Scientist: The starting design is a 66-residue minibinder against a DNA-binding protein from Bacteroidota.

Target: MSNVLIDSDIILDYFLDRKPFSDDSSKVLALCEIGKLKGFVTGIAIANIYYLLRKEHSPKSILQGIKDLLNFLDVIIVNKEVILQSIDSEFSDFEDALQNFSAENHGSINVIVTRNTKDYKKSKLSVLTPTMFLKTL

Starting binder: DEEEREIEEEAERKMEEMKASGASDEDMVRYAGEVLDEEPFSLSLLEVIEKFLRDNFYFRRLKKKQ

Folding the sequences together gives this model.
Amino acid sequence: MSNVLIDSDIILDYFLDRKPFSDDSSKVLALCEIGKLKGFVTGIAIANIYYLLRKEHSPKSILQGIKDLLNFLDVIIVNKEVILQSIDSEFSDFEDALQNFSAENHGSINVIVTRNTKDYKKSKLSVLTPTMFLKTL
Amino acid sequence: DEEEREIEEEAERKMEEMKASGASDEDMVRYAGEVLDEEPFSLSLLEVIEKFLRDNFYFRRLKKKQ
């Protein structure tokens, strides 16, 4: 069973049904829900997802959607070590660095699933789109 | 092939029967996991299962604010 970090764009693609991306994002999340994958998300990603969705959705709807996700996704704590690694890193986007080092430091996560693989070029982990990840199974 | 198609059709039929009988969301998720664990992994079977779960109760797409 693979342990995967689910980047926020995957969750947004699913919640907003953003075609053509949402079909494979939905399949990855379904694998997490049924227990074929162990999926992780950071608390920072959850907060950003909430903020982005507030533009067009009610707080109640968003919080219920997040609560439903957390029935089957585990949350990684972003600690001081991760933050300091991210500050000192060569990542161009600070949030991406936080995601990456949270996953790297977890010790059991082997894959980052994201639509934006170029953002993670410096990662030590395998970085795959949902489509590419599904082809490895 | 016909064996894979038969497996997919049976899984879909069983999930429809469970829903019609009032099975809980938890029961439906457990069944889906058992099917994919006990059968050779098939992306097409995953597509059938994901579509059923998505259409019926697991990850509702967000609705626009009224």

How does it sit?

Colleague: All structures and binding effects here are computed and would need confirming by experiment. The binder's second helix lies against target Glu33, Ile34 and Lys36. The following loop and third helix cover target Ser26, Lys27, Leu31, Leu134 and Leu137, while the fourth helix reaches target Tyr14, Phe15 and Asp17. This is our first baseline, the best design so far, on which each step builds.

Scientist: Does Asp37Tyr with Leu46Glu, Lys63Arg and Lys65Arg improve binding?

Colleague: No, a predicted regression, with no reliable pose. Binder Asp37 pairs with target Lys36, and binder Leu46 touches target Leu31. Removing a salt bridge while charging a hydrophobic contact may be the cost.

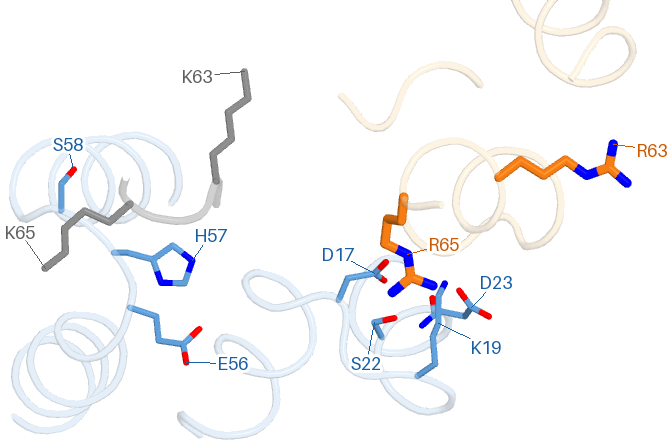
Lys65Arg and Lys63Arg overlaid on the earlier pose, with old side chains gray, new ones orange, and target residues, including Glu56 and His57, blue. The close-ups each come from a single predicted structure, whose polar contacts are dashed; the text goes by what most predictions agree on, which may be fewer bonds.

Scientist: What should I expect from Phe41Ala, Arg60Tyr, Lys63Tyr and Lys65Leu?

Colleague: Diminished predicted binding, again without a dependable pose. The three basic residues only graze the target, so losing binder Phe41's ring against target Leu137 is a plausible cause.

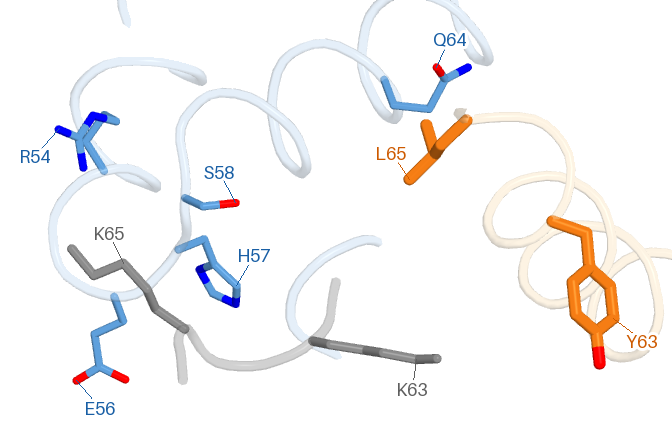
Lys63Tyr and Lys65Leu overlaid on the earlier pose, near target Glu56 and His57.

Scientist: Do Asp25His, Arg54Ser, Asn56Arg and Lys63Ala strengthen or weaken binding?

Colleague: They are predicted to strengthen it greatly, and enter the baseline. The pose shifts: binder His25 gains a hydrogen bond to target Glu33, and binder Ser54 rests on target Tyr14, which the arginine only brushed. Binder Phe57 now reaches target Tyr14, Phe15 and Gly65. The smaller serine may allow this aromatic packing, though no substitution is isolated.

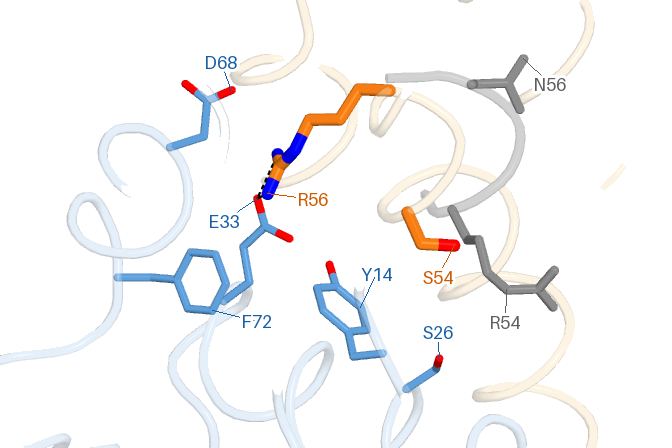
Arg54Ser and Asn56Arg with target Tyr14, Glu33 and Asp68.

Scientist: Is Val29Ile with Leu36Lys, Leu43Val and Glu50Asp an improvement?

Colleague: No, a large predicted regression, leaving the placement uncertain. Binder Leu36 lies against target Ile34 and Lys36, where lysine could bring charge repulsion. The other substitutions reshape side chains that also touch the target.

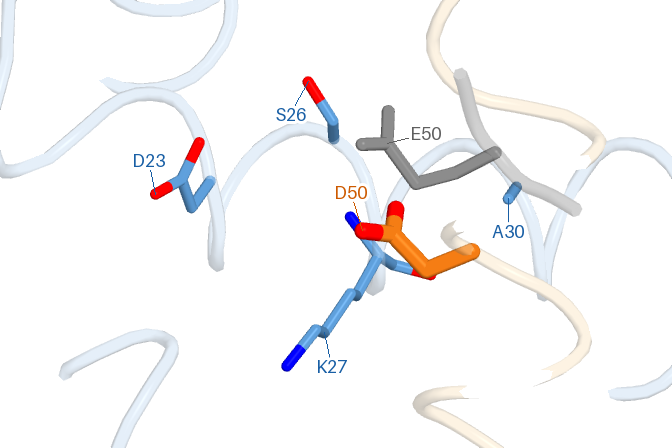
Glu50Asp with target Ser26, Lys27 and Ala30.

Scientist: What is the expected effect of Leu36Phe, Phe41Leu, Leu53Met and Phe57Tyr?

Colleague: Binding is expected to fall sharply. Binder Met53 adds packing, but binder Tyr57 hydrogen-bonds to target Glu33 and leaves target Phe15, Gly65 and Asp68. Its hydroxyl may draw the ring out of a better seat.

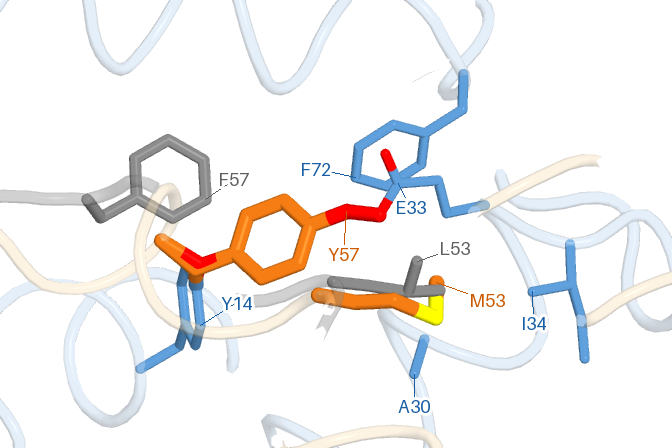
Phe57Tyr and Leu53Met near target Tyr14 and Glu33, with the old binder overlaid on the new pose.

Scientist: Is binding stronger or weaker with Asp37Arg and Ser54Arg?

Colleague: Predicted to be weaker. Reversing binder residue 37's charge removes its salt bridge to target Lys36, and restoring binder Arg54 gives up packing on target Tyr14. Either loss could matter.

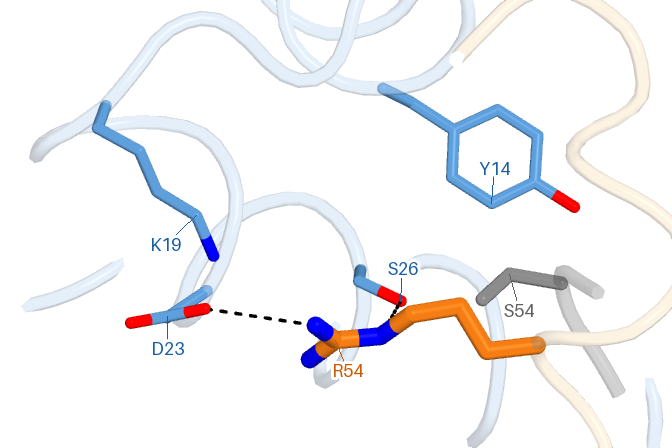
Ser54Arg with target Tyr14, Asp23 and Ser26.

Scientist: Do Gly33Arg and Glu50Ala improve on the baseline?

Colleague: Yes, a large predicted improvement, and both are kept. Binder Arg33 hydrogen-bonds to the backbone of target Ile34, which glycine scarcely reached. Binder Ala50 retains the contact with target Ser26, suggesting that a methyl group is enough there and avoids the cost of stripping water from a carboxylate.

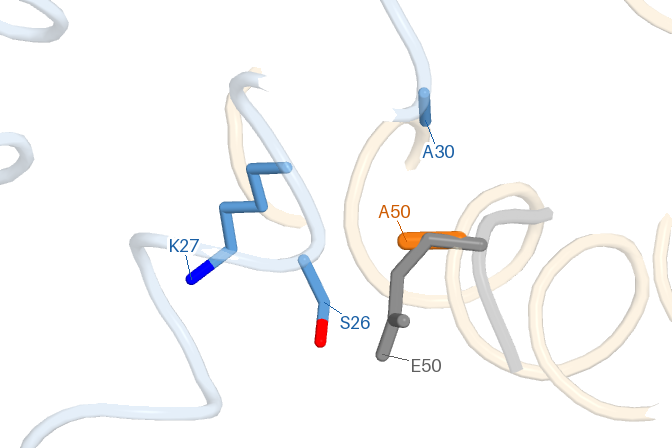
Glu50Ala with target Ser26, Lys27 and Ala30.

Scientist: How should Phe59Gln and Arg60Tyr affect binding?

Colleague: They are expected to diminish it. Binder Phe59 nestles among target Phe15, Leu53, His57, Ser61 and Ile62, while binder Arg60 pairs with target Asp17 and hydrogen-bonds to target Tyr14 and Ser26. Neither replacement holds a lasting contact, so hydrophobic and polar anchors disappear together.

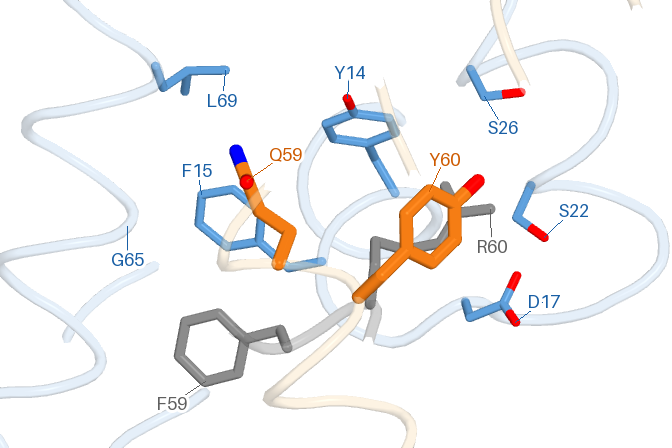
Arg60Tyr and Phe59Gln with target Tyr14, Phe15 and Asp17.

Scientist: Do Ala32Asp, Glu47Leu, Ala50Asn and Arg56Ile strengthen or weaken it?

Colleague: They are predicted to weaken it greatly, and no trustworthy pose emerges. In the baseline, binder Glu47 pairs with target Lys27, and binder Arg56 with target Glu33 and Asp68. Hydrophobic replacements cannot form those salt bridges, which may contribute.

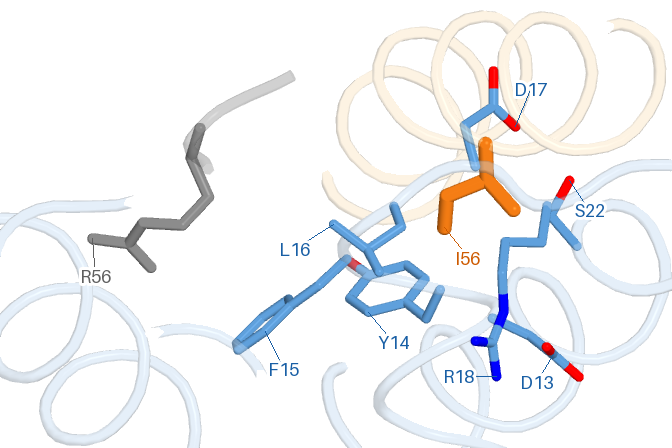
Arg56Ile overlaid on the earlier pose, with target Tyr14, Phe15 and Asp17.

Scientist: Is Arg33Ile with Glu47Asp, Arg56Asn and Phe57Pro an improvement?

Colleague: No, a large computed regression, with a shifted pose. Binder residue 33 loses its hydrogen bond, 56 its salt bridges, and 57 its packing around target Tyr14, Phe15, Leu69 and Phe72. Proline may also distort the helix end.

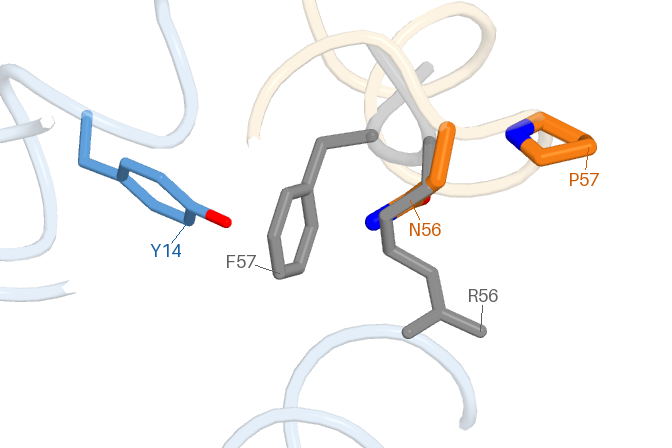
Phe57Pro and Arg56Asn near target Tyr14, with the old binder overlaid on the new pose.

Scientist: What is expected of Phe41Trp, Leu43Lys, Ser54Asn and Arg60Asn?

Colleague: Much weaker predicted binding. Binder Asn60 lacks arginine's polar network around target Asp17, and binder Lys43 only skims target Leu134, where leucine packed. A new hydrogen bond from binder Asn54 to the backbone of target Ser26 apparently cannot compensate.

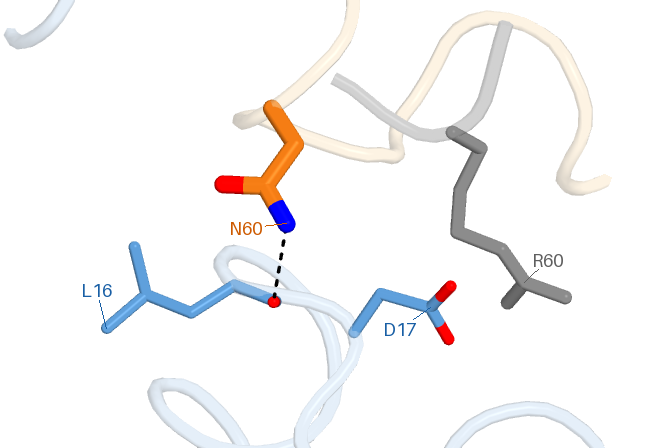
Arg60Asn near target Leu16 and Asp17, with the old binder overlaid on the new pose.

Scientist: Do Leu36Val, Ser44Gly, Tyr58Asn and Arg60Thr strengthen or weaken binding?

Colleague: They are predicted to strengthen it, giving a new baseline. Binder Thr60 trades arginine's network for a hydrogen bond to the backbone of target Leu16, while binder residue 58 leaves target Ser61 to hydrogen-bond with target Asp17. The backbones of binder Phe59 and target Phe15 also pair up. Together these bonds may make arginine dispensable.

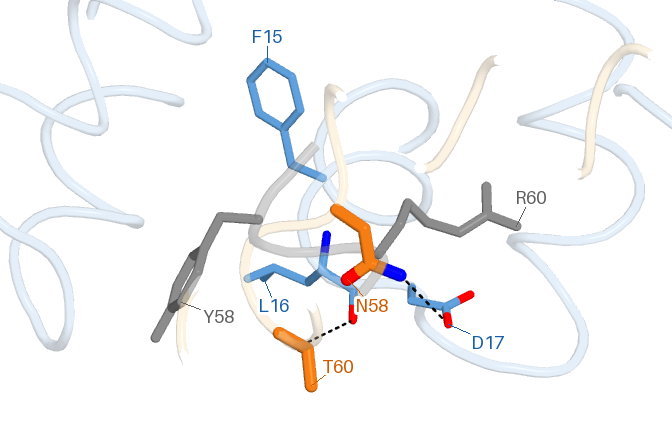
Arg60Thr and Tyr58Asn near target Phe15, Leu16 and Asp17, with the old binder overlaid on the new pose.

Scientist: Does Leu46Asp with Ala50Ile, Ser54Val and Thr60Ser improve binding?

Colleague: No, a large predicted regression. Binder Asp46 abandons target Lys27 and Leu31 for a salt bridge with target Lys36. The pose moves, binder Val54 leaves target Tyr14, and binder Ser60 loses the backbone bond. An added ion pair seems a poor trade for that fit.

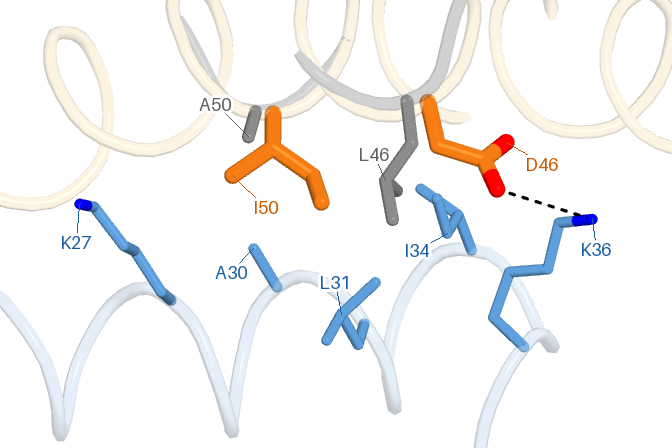
Ala50Ile and Leu46Asp near target Lys27, Leu31 and Lys36, with the old binder overlaid on the new pose.

Scientist: What effect should Val36Ile, Leu43Gln, Phe59Tyr and Thr60Asp have?

Colleague: They are expected to diminish binding. Binder Tyr59 leaves phenylalanine's pocket and hydrogen-bonds to the backbone of target Gly65, while binder Asp60 loses the bond to target Leu16. The largely nonpolar pocket may accommodate a hydroxyl poorly.

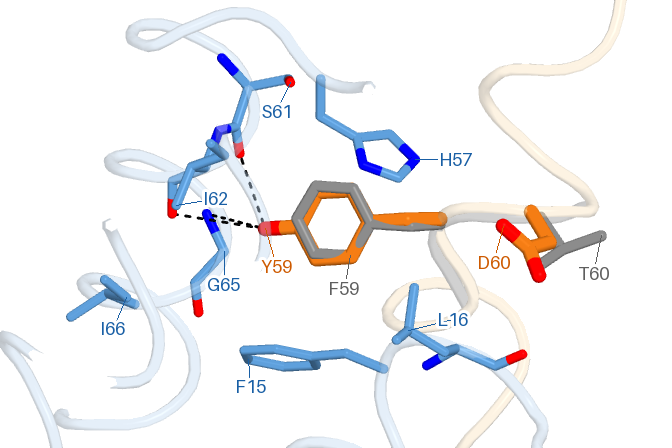
Phe59Tyr and Thr60Asp with target Phe15, Leu16, His57 and Gly65.

Scientist: Are Leu46Val and Asn58Arg predicted to strengthen or weaken it?

Colleague: Neither; predicted binding stays about the same, so the baseline stands. Binder Val46 preserves packing on target Lys27 and Leu31. Binder Arg58 forms a salt bridge with target Asp17, but binder Arg56 loses its own with target Asp68, perhaps cancelling the gain.

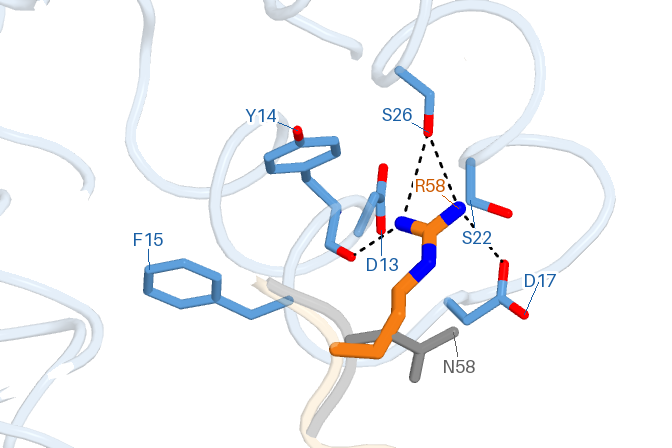
Asn58Arg with target Tyr14, Asp17 and Ser26.

Scientist: Is Val29Ile with Leu43Gln, Leu46Met and Arg61His an improvement?

Colleague: No, a large modelled regression. Binder Met46 keeps target Leu31 but swaps target Lys27 for Leu134, whose backbone now bonds to binder Gln43. Binder Phe41 loses target Leu137. These mixed changes do not explain the size of the drop.

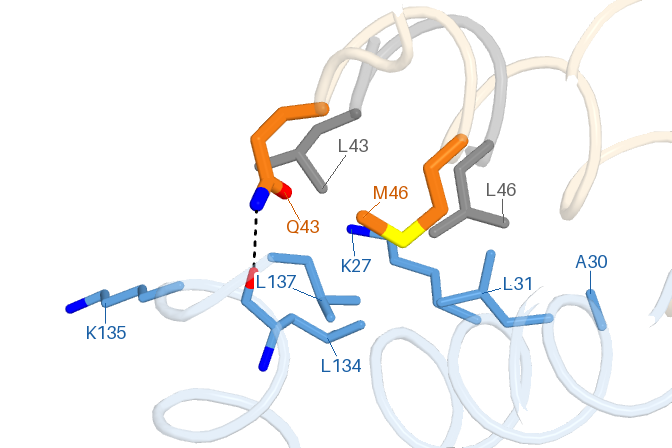
Leu46Met and Leu43Gln with target Leu31, Leu134 and Leu137.

Scientist: What is the expected effect of Arg33Gln and Leu53His?

Colleague: Binding is expected to diminish greatly. Binder His53 hydrogen-bonds to target Tyr14 and Glu33, which leucine only brushed, yet binder Ser54, Phe57 and Thr60 lose contacts, and binder Gln33 lacks arginine's backbone bond. Histidine may be wedging its neighbours away.

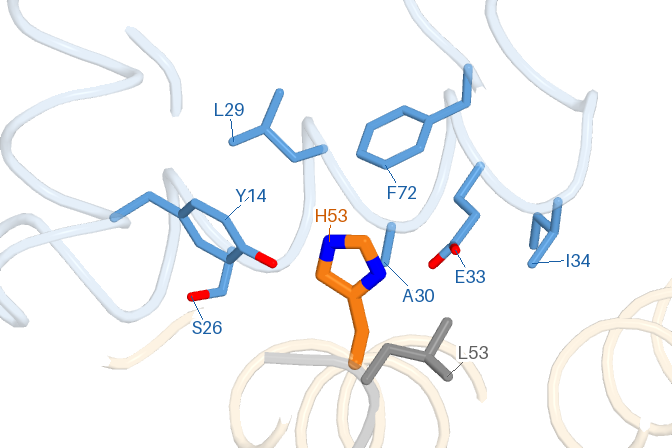
Leu53His with target Tyr14, Glu33 and Phe72.

Scientist: Do Arg33Ala, Phe41Trp, Leu46Ile and Ile49Thr strengthen or weaken binding?

Colleague: They are predicted to weaken it greatly. Binder Trp41 and Ile46 retain the old packing partners, but binder Ala33 loses the hydrogen bond to the backbone of target Glu33. That loss may contribute, as may tryptophan's bulk.

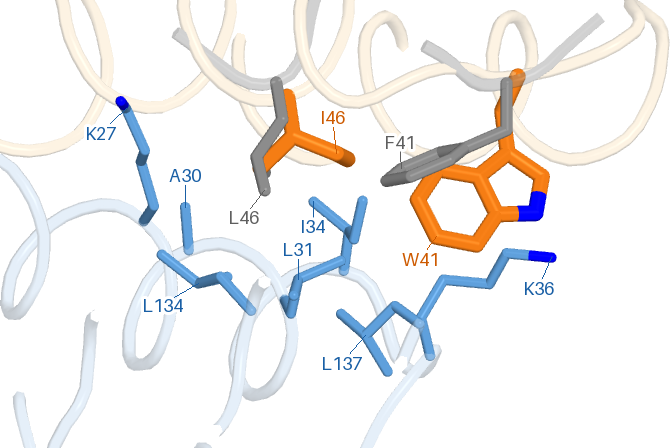
Leu46Ile and Phe41Trp with target Lys27, Leu31, Lys36 and Leu137.

Scientist: Which design comes out best overall?

Colleague: The baseline that combines Asp25His, Arg54Ser, Asn56Arg and Lys63Ala with Gly33Arg and Glu50Ala, then Leu36Val, Ser44Gly, Tyr58Asn and Arg60Thr. It is predicted to bind far better than the start, with a confidently modelled interface.

Its sequence is: DEEEREIEEEAERKMEEMKASGASHEDMVRYAREVVDEEPFSLGLLEVIAKFLSDRFNFTRLAKKQ

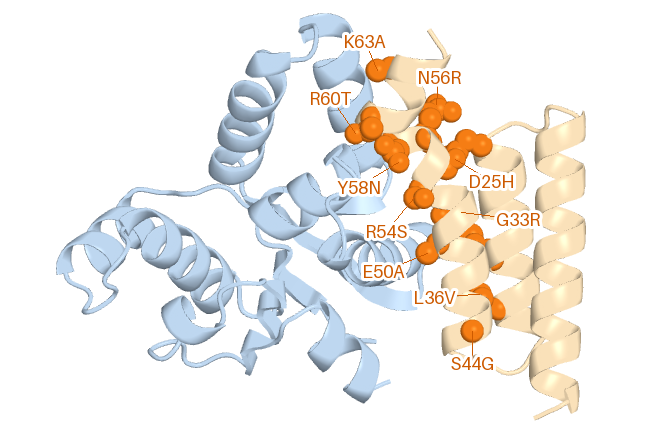
The final complex, with the target pale blue, the binder pale orange, and side chains that differ from the start as orange spheres.

Scientist: So what does this target want from a binder?

Colleague: The predictions favor phenylalanine at binder positions 57 and 59, the first against target Tyr14, Phe15, Leu69 and Phe72, the second among target Phe15, Leu53 and Ile62. They also favor hydrophobic side chains at binder 36, 41 and 46, covering target Ile34, Leu31 and Leu137, and small residues at binder 50 and 54.

Around that core, they favor binder His25 and Arg33 bonding to the side chain and backbone of target Glu33, binder Arg56 pairing with target Asp68, a hydrogen-bond donor at binder 58 for target Asp17, and binder Thr60 meeting the backbone of target Leu16.

They argue against hydroxyls on those two rings, charges at binder 36 or 46, bulk at binder 50 or 54, and giving up binder Arg33. Since the substitutions come in groups, each preference is an inference, but new contacts that displace these anchors repeatedly accompany weaker predicted binding.